Mutating a minibinder against an Actinomycetes tetratricopeptide repeat protein

The target is a tetratricopeptide repeat protein from Actinomycetes, possibly a single domain of it.

Target sequence: MGAIAGAEQLLTDQLRLLGADHSDTLINRGNLAAWRGDSGDPAGAVAACEQLLADQLRILGPDHPDTLKVRANLAMSRGQVGDPAGAVAAFEQLLVDRGRILGPEHPSTALTRKHLAHWQRRVPPR

Starting binder: MKAELFERIARRYGSPEFERAVERRAAELDRMTPDEFLEAAYRLIKEGARSGTISLRQANRISTAAFALRRELKIANGDLDEPFSFEIIDRR

Computed backbone of the complex, before any changes:
């Protein structure tokens, strides 16, 4: 019963008291998804990021920094579950958007470039 | 060292009572691996929220900071590579 169980309990309380659309609830959902991925559960991270991203697009919009971070985490998770081509496609799109929104030299844009290169090397040659 | 960093998190985002709870476990926390530390930190946070020592908003902020600290400790230990880590959503 790891620390993820404690975080899930906290999320349950947030949903009951604050509602699913509250900014603190969205932040906790995102970080729990990231933690799942860091802890060897990238499939769980994919599922959580997909659900969260849909809500973030509706509530925060496509250009919000938190939306962009969840897109990055979803792309990472997809690569880790064995879809490096999907990860590449997602990081390519994210790189364009982060370059436009934050600038080509922004640290988040640079990080996206690093992740893209990582997954490009893992796409099997045809 | 990780206990001192977590005590600073508890002071910044929590309450005096929560900070004292962390201080009482400082020696134990410092002997833990980063993953064990995060589990213990989340137990303290959950207990604080249930008891009312910290609010749910405070619990979320402390949880985010504790997760970030655990990641930094794993990177320092060579157990996690920074360029391939998941991004953390920070409160501003």
């Amino acid at each position: 019963m790891g620390a993820i169980a404690g975080a899930e309990q906290l999320l349950t309380d947030q949903l009951r008291l604050l509602g699913a659309d509250h900014s603190d609830t969205l932040i906790n959902r995102g970080n729990l998804a990231a933690w799942r991925g860091d802890s060897g559960d990238p499939a769980g991270a994919v599922a959580a990021c997909e659900q969260l991203l849909a809500d973030q697009l509706r509530i925060l919009g496509p250009d919000h920094p938190d939306t962009l971070k969840v897109r990055a985490n979803l792309a990472m998770s997809r690569g880790q579950v064995g879809d490096p081509a999907g990860a590449v496609a997602a990081f390519e799109q994210l790189l364009v958007d982060r370059g436009r929104i934050l600038g080509p030299e922004h640290p988040s844009t640079a990080l996206t470039r690093k992740h893209l290169a990582h997954w490009q090397r893992r796409v099997p040659p045809r | 060292m990780k206990a001192e960093l977590f005590e600073r998190i508890a002071r910044r985002y929590g309450s005096p009572e929560f900070e004292r709870a962390v201080e009482r476990r400082a020696a134990e926390l410092d002997r833990m691996t980063p993953d064990e530390f995060l589990e213990a930190a989340y137990r303290l946070i959950k207990e604080g929220a249930r008891s009312g020592t910290i609010s749910l908003r405070q619990a979320n902020r402390i949880s985010t900071a504790a997760f970030a600290l655990r990641r930094e400790l794993k990177i320092a230990n060579g157990d996690l590579d920074e360029p391939f880590s998941f991004e953390i959503i920070d409160r501003r």

All structures and binding outcomes here are predictions from modeled interfaces, not measurements.

Candidate 1. Predicted affinity after Tyr42Leu, in the binder's third helix, stands level with that of the working design, currently the starting sequence. The tyrosine rests against the target's Gly6, Ala7 and Trp35, whereas leucine only grazes Ala7, Leu10 and Trp35. The binder's Arg70 gains a hydrogen bond to target Ser39, which may help offset the looser fit. Tyr42 stays.

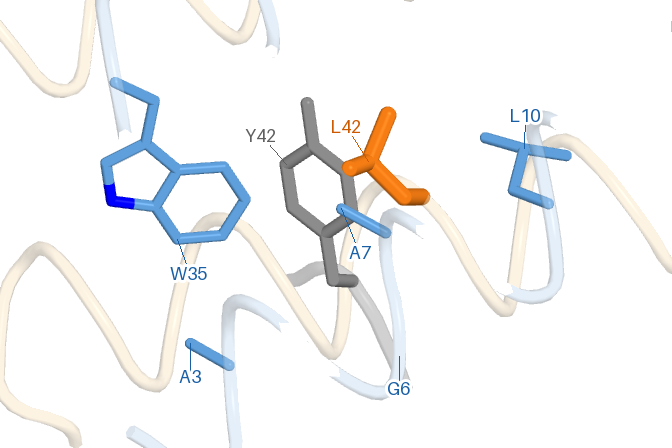
Tyr42Leu near target Gly6, Ala7 and Trp35, with the old side chain gray, the new one orange and target residues blue. Here and below, any dashes link polar atoms that lie close in one sampled model; the discussion ignores those that don't recur across predictions.

Candidate 2. By the model's reckoning, the Ala59Thr/Phe67Glu variant is a weaker binder than the working design. In the fourth helix, Ala59 touches target Leu10, and Phe67 lies on target Ala34 and Trp35. The variant cannot be placed reliably, so its contacts are unknown. A carboxylate on that nonpolar patch, near target Asp38, is a plausible cost, but so is a branched threonine crowding Leu10.

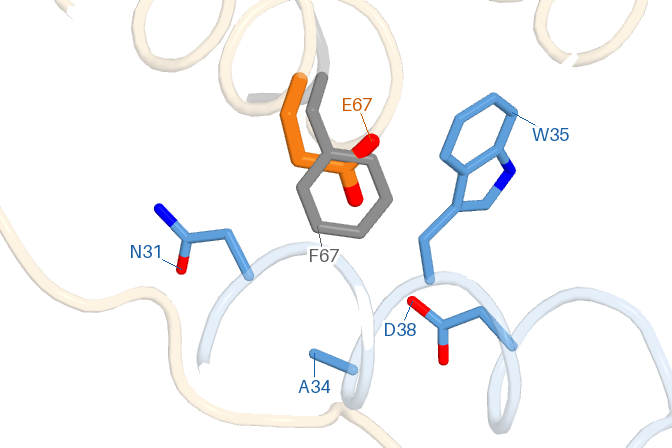
Phe67Glu with target Asn31, Ala34, Trp35 and Asp38.

Candidate 3. With Tyr42Asn, Arg57Tyr and Asn60Ala, the binder is expected to bind less strongly. These remove the ring that covers target Ala7 and Trp35, a fourth-helix salt bridge to target Asp24, and an amide lying loosely near target Gln14 and Asn28. No trustworthy bound structure emerges, and the losses cannot be separated.

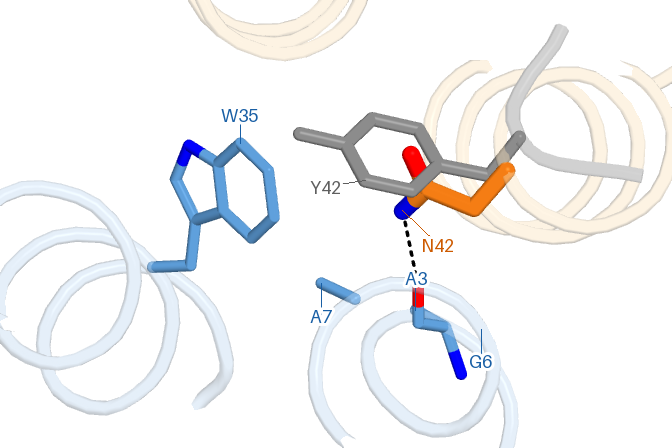
Tyr42Asn with target Ala3, Gly6, Ala7 and Trp35.

Candidate 4. The modeled complex with Ile88Val holds together as tightly as the working design's. Position 88, in the binder's C-terminal loop, hydrogen-bonds to target Lys69 through its backbone. Valine does the same, which probably explains why one less carbon goes unnoticed. Ile88 is retained.

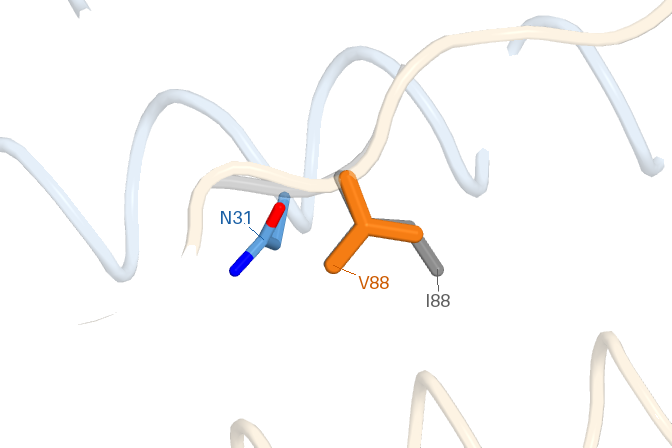
Ile88Val with target Asn31.

Candidate 5. No effect on affinity is expected from Glu39Met with Phe86Asn. In the third helix, methionine keeps the glutamate's contact with target Ala3 but leaves Gly2. In the loop, Phe86 fills a pocket lined by target Ala34, Gly37, Asp38, Asn73, Met76, Ser77 and Gln80. Asparagine covers much less of it but hydrogen-bonds to Asp38 and the Ala34 backbone, so polar bonding may be replacing lost packing. Neither mutation is kept.

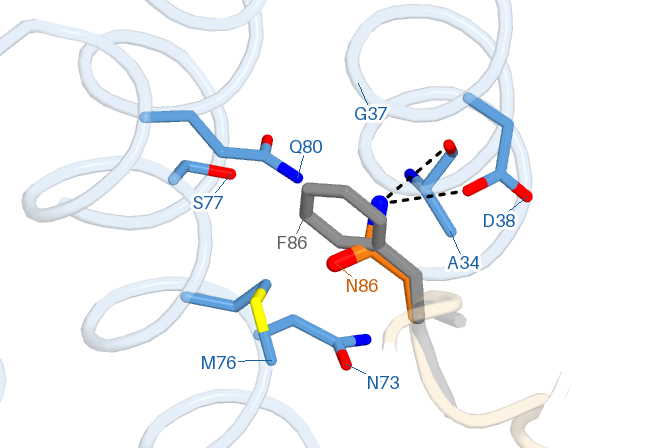
Phe86Asn among target Ala34, Asp38, Asn73, Met76 and Gln80.

Candidate 6. Computed affinity after Glu87Met matches that of the working design. This loop position gives up its salt bridge to target Arg98 and its contact with Leu111. Methionine instead lies along target Lys69 and Arg98 and preserves the backbone hydrogen bond to Asn73. A flexible neutral side chain can apparently stand in for the charge, though without benefit, so Glu87 remains.

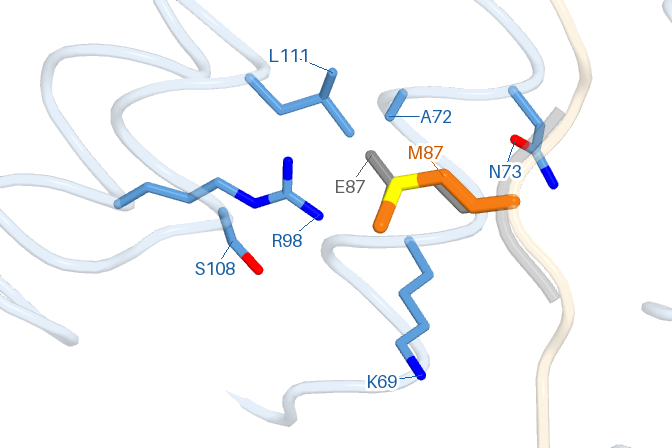
Glu87Met with target Lys69, Asn73, Arg98 and Leu111.

Candidate 7. The model rates the Asn60Glu/Arg91Lys/Arg92Leu variant a weaker binder than the working design. Originally, Asn60 sits near target Asp24, the tail's Arg91 forms a salt bridge with that aspartate, and Arg92 has no lasting contact. The variant's binding geometry is uncertain. Repulsion between Glu60 and Asp24 is a reasonable guess, but this combination does not isolate it.

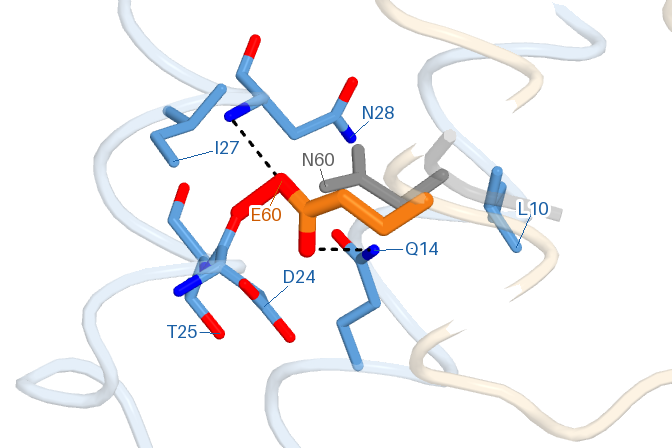
Asn60Glu with target Gln14, Asp24, Ile27 and Asn28.

Candidate 8. Given Glu39Leu and Arg91Lys, the binder should bind just as strongly, according to the prediction. Leu39 only brushes target Ala3, Ala7 and Trp35, where glutamate leaned on Gly2 and Ala3. Lys91 reproduces the arginine's salt bridge to target Asp24 and its packing on Ile27, which makes it an unlikely cause of the previous drop. The working design is unchanged.

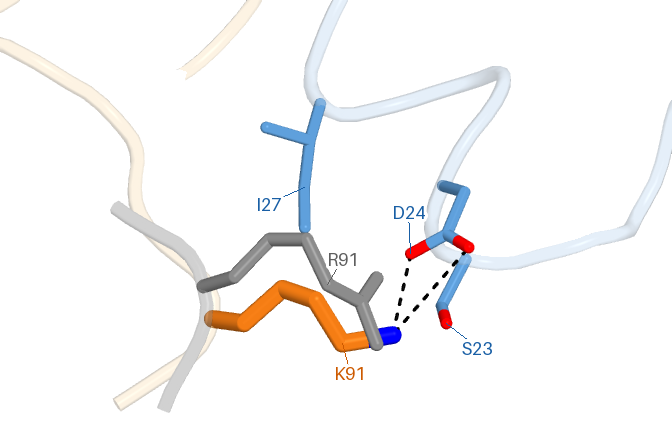
Arg91Lys with target Ser23, Asp24 and Ile27.

Candidate 9. The complex with Leu56Ile, Phe86Tyr and Glu87Arg is predicted to be less tight than the working design's. Leu56, in the fourth helix, normally nestles against target Asp13, Gln14, Leu17 and Leu18. Without a dependable model of the variant, the cause is conjecture: isoleucine changes that fit, tyrosine adds a hydroxyl to the Phe86 pocket, and Arg87 brings positive charge toward target Lys69 and Arg98.

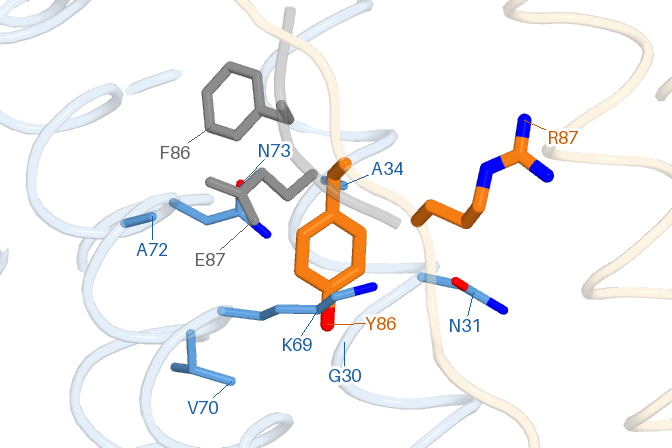
Phe86Tyr and Glu87Arg with target Ala34, Lys69 and Asn73.

Candidate 10. The expected effect of Arg50Thr, Thr64His and Arg92His on affinity is neutral. Third-helix position 50 loses only a faint contact with target Gln9. In the fourth helix, position 64 exchanges a hydrogen bond to target Asn31 for packing on Ile27. The previously idle residue 92 now touches the target's own His64 and hydrogen-bonds to its Asp66. Gains and losses may cancel, and none of these mutations is adopted.

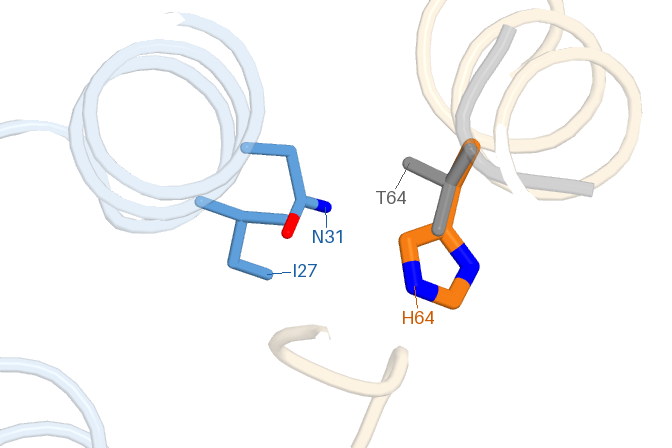
Thr64His with target Ile27 and Asn31.

Candidate 11. Predicted affinity after Asn60Gln stands far above that of the working design. Asparagine is only marginally in contact with the target, while glutamine hydrogen-bonds to target Gln14 and packs against Asp24 and Asn28. The extra methylene seems to bring a neutral amide within reach without setting a negative charge beside Asp24. The binder's Phe84 also picks up target Gln80 and Trp119. This becomes the working design.

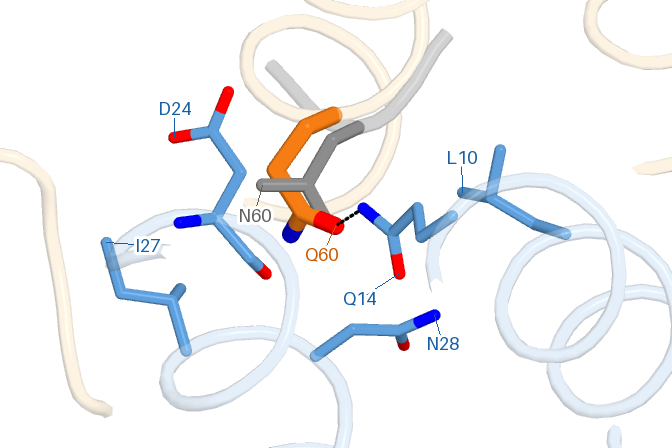
Asn60Gln with target Gln14, Asp24 and Asn28.

Candidate 12. As modeled, the Leu38Phe/Ser63Met/Glu87Ile variant is a much weaker binder than the working design. Third-helix Phe38 adds target Ala3 to the existing Trp35 contact, and fourth-helix Met63 presses on target Ala7 and Leu10, which serine hardly reached. Ile87 loses the salt bridge to target Arg98, though Met87 tolerated that earlier. Binder Arg70 also loses its salt bridge to target Asp38, and binder Ile88 its backbone bond to target Lys69. The added bulk may be shifting the binder off these polar partners.

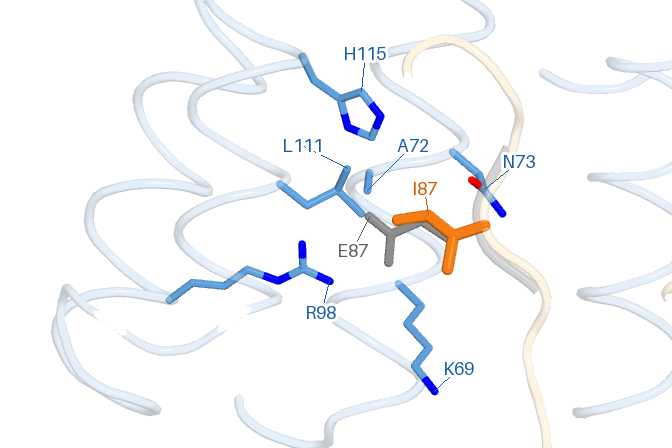
Glu87Ile with target Lys69, Asn73, Arg98 and Leu111.

Candidate 13. With Leu44Glu, the binder is expected to bind just as strongly. Neither side chain at this third-helix position makes sustained contact with the target. Contacts elsewhere shuffle, including loss of the salt bridge from binder Arg70 to target Asp38, so that bridge looks dispensable. Leu44 stays.

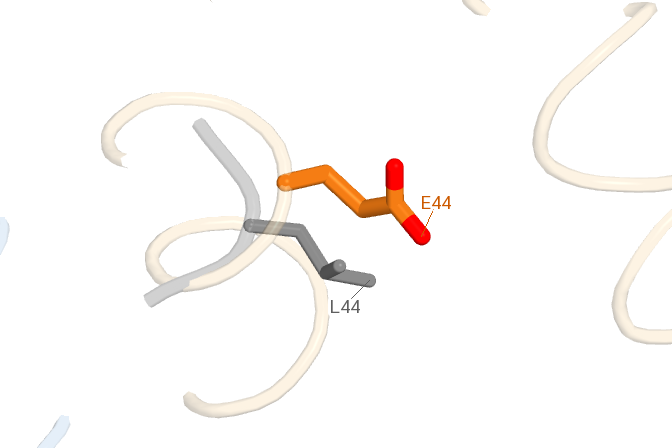
Leu44Glu, with no target residue close enough to draw.

Candidate 14. The predicted complex with Phe84His and Phe86Leu is as tight as the working design's. In the loop, Phe84 contacts target Gln80, His118 and Trp119. Histidine leaves Trp119 but hydrogen-bonds to His118 and makes a backbone bond with Gln80. Leu86 still occupies the pocket, though it no longer reaches target Ser77 or Gln80. The new polar bonds may compensate for reduced packing. Both phenylalanines remain.

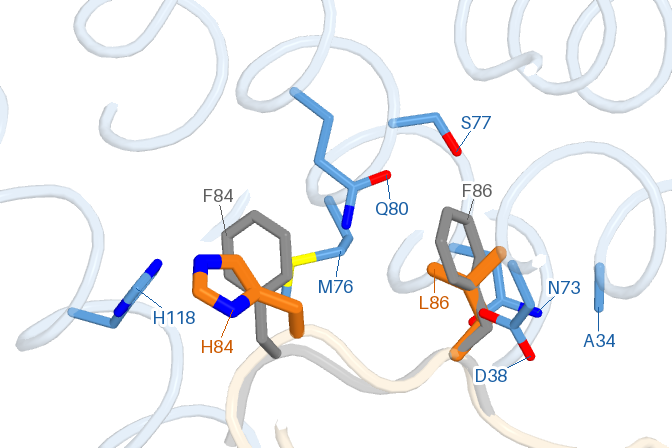
Phe84His and Phe86Leu with target Asn73, Met76, Gln80 and His118.

Candidate 15. The predicted effect of Ser85Asp with Ile88Gln is detrimental. Loop position 85 goes from skimming target Met76 and His115 to skimming only His115, and Gln88 keeps the backbone bond to target Lys69. Such small contact changes do not explain the decline.

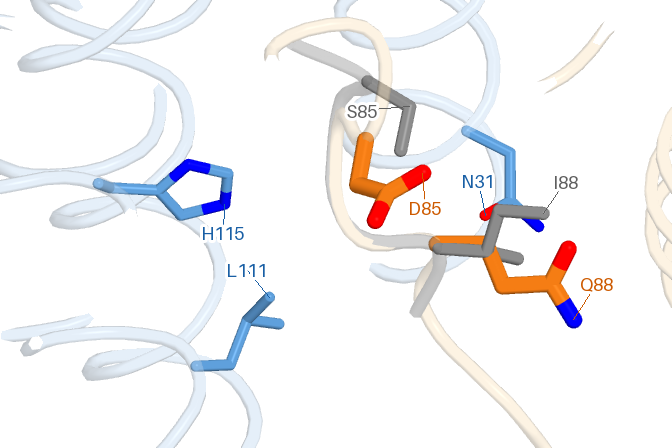
Ser85Asp and Ile88Gln with target Asn31, Leu111 and His115.

Candidate 16. Computed affinity after Arg57Glu, Phe67Met and Arg91Asn stands above that of the working design. Both arginines surrender their salt bridges to target Asp24: Glu57 scarcely meets it, and Asn91 has no stable contact. Met67 keeps target Asn31 and Trp35 but releases Ala34. Meanwhile, binder Arg92 pairs with target Asp66, binder Tyr42 reaches target Ala3, and binder Phe86 touches target Asp38. These adjustments may outweigh the lost bridges, though no single mutation can be credited. All three carry forward.

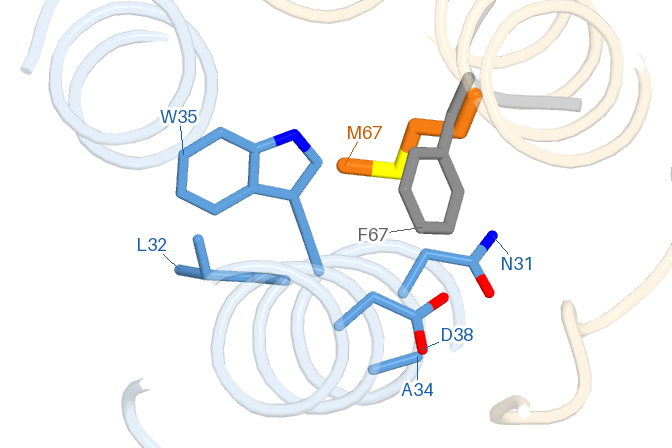
Phe67Met with target Asn31, Ala34 and Trp35.

Candidate 17. By the model's reckoning, the Thr64Asn/Pro83Asp variant is a stronger binder than the working design. Asn64 preserves threonine's hydrogen bond to target Asn31. In the loop, Asp83 trades proline's backbone bond with target His115 for packing against Lys114, whose positive charge may suit it, although no salt bridge appears. Binder Gln60 now reaches target Ile27, and binder Phe86 reaches target Ala45. The pair joins the working design, with their separate contributions unknown.

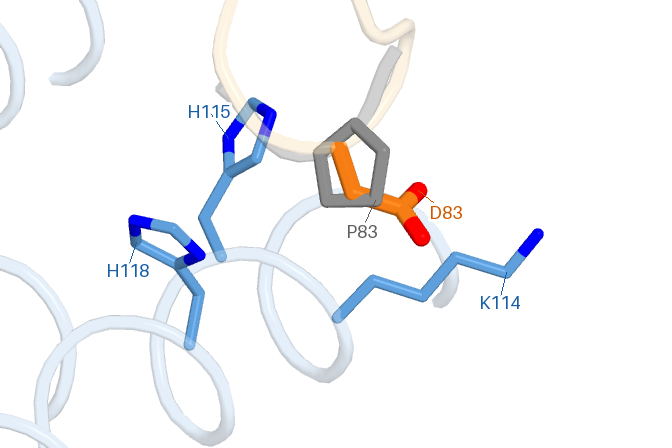
Pro83Asp with target Lys114, His115 and His118.

Candidate 18. With Lys46Arg, Ala59Leu and Phe86Met, the binder is predicted to bind far less strongly. Third-helix position 46 shifts from target Gln9 to Leu10, which the enlarged Leu59 also touches. Met86 stays in the pocket but misses target Ala45 and Gln80, and binder Gln60 loses target Ile27. Since earlier candidates tolerated smaller residues at 86, crowding around Leu10 is a plausible, unproven contributor.

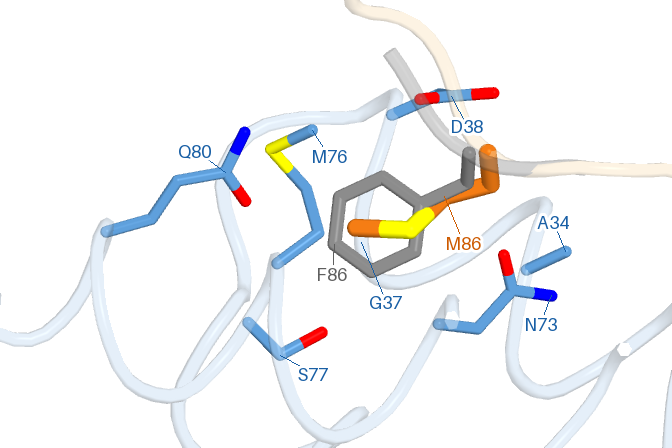
Phe86Met among target Ala34, Asp38, Asn73, Met76 and Gln80.

Candidate 19. The modeled complex with Met67Tyr, Ile88Val and Asp90Arg is much less tight than the working design's. Tyr67 extends beyond target Asn31 to Ala34 and Trp35 and hydrogen-bonds to Asp38. Val88, neutral on its own earlier, keeps its backbone bond, while tail position 90 drifts from the edge of target Lys69 toward Ile27. Elsewhere, binder Glu57 comes close to the like-charged target Asp24, binder Gln60 loses target Ile27, and binder Arg70 loses its bond to target Ser39. These disturbances may cost more than the tyrosine gains.

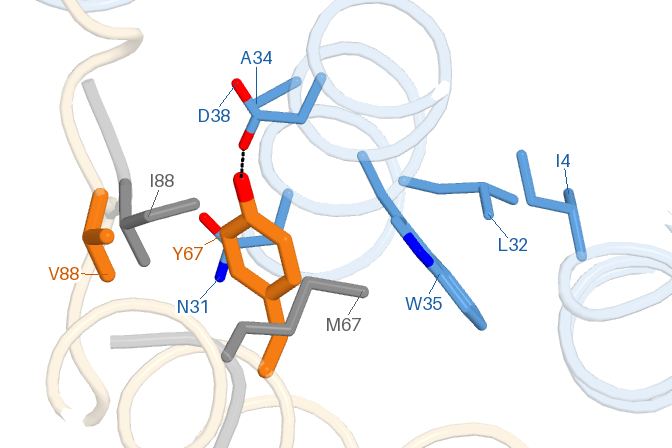
Met67Tyr and Ile88Val with target Asn31, Ala34, Trp35 and Asp38.

The best design overall is candidate 17, carrying Arg57Glu, Asn60Gln, Thr64Asn, Phe67Met, Pro83Asp and Arg91Asn. Its interface is modeled with confidence, and it is predicted to bind far more strongly than the starting binder.

Final sequence: MKAELFERIARRYGSPEFERAVERRAAELDRMTPDEFLEAAYRLIKEGARSGTISLEQAQRISNAAMALRRELKIANGDLDEDFSFEIIDNR

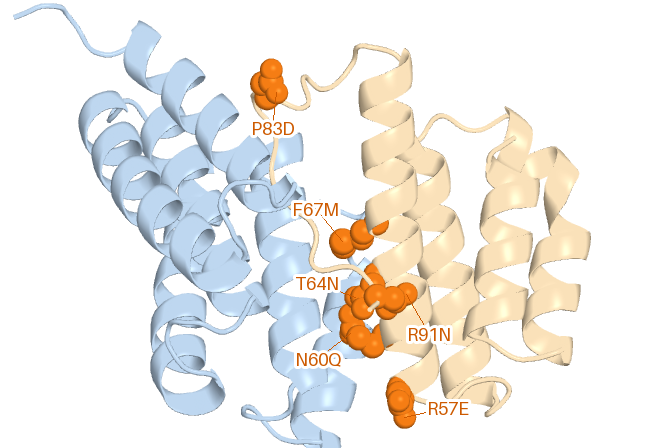
The final complex, with the target pale blue, the binder pale orange and side chains that differ from the start shown as orange spheres.

For this target, the predictions most clearly favor glutamine at binder position 60, neutral and long enough to hydrogen-bond to target Gln14. Around it, they favor Leu56 against target Leu17 and Leu18, a small Ala59 against Leu10, and a hydrogen-bonding residue at 64 and methionine at 67 facing Asn31. Binder Tyr42 covers target Gly6 and Ala7, and binder Arg61 supplies the final salt bridge to target Asp24.

In the loop, the favored arrangement puts Asp83 beside target Lys114, Phe84 on His118 and Trp119, and Phe86 in the pocket between Ala34 and Met76, although alternatives at 84 and 86 can break even. The backbone of binder residues 87 to 89 bonds to target Asn73, Lys69 and Asn31, with an acidic or flexible neutral side chain at 87.

The predictions argue against extra bulk near target Leu10, acids at binder positions 60 or 67, and arginine at 87 or 90, though each warning comes only from combined mutations.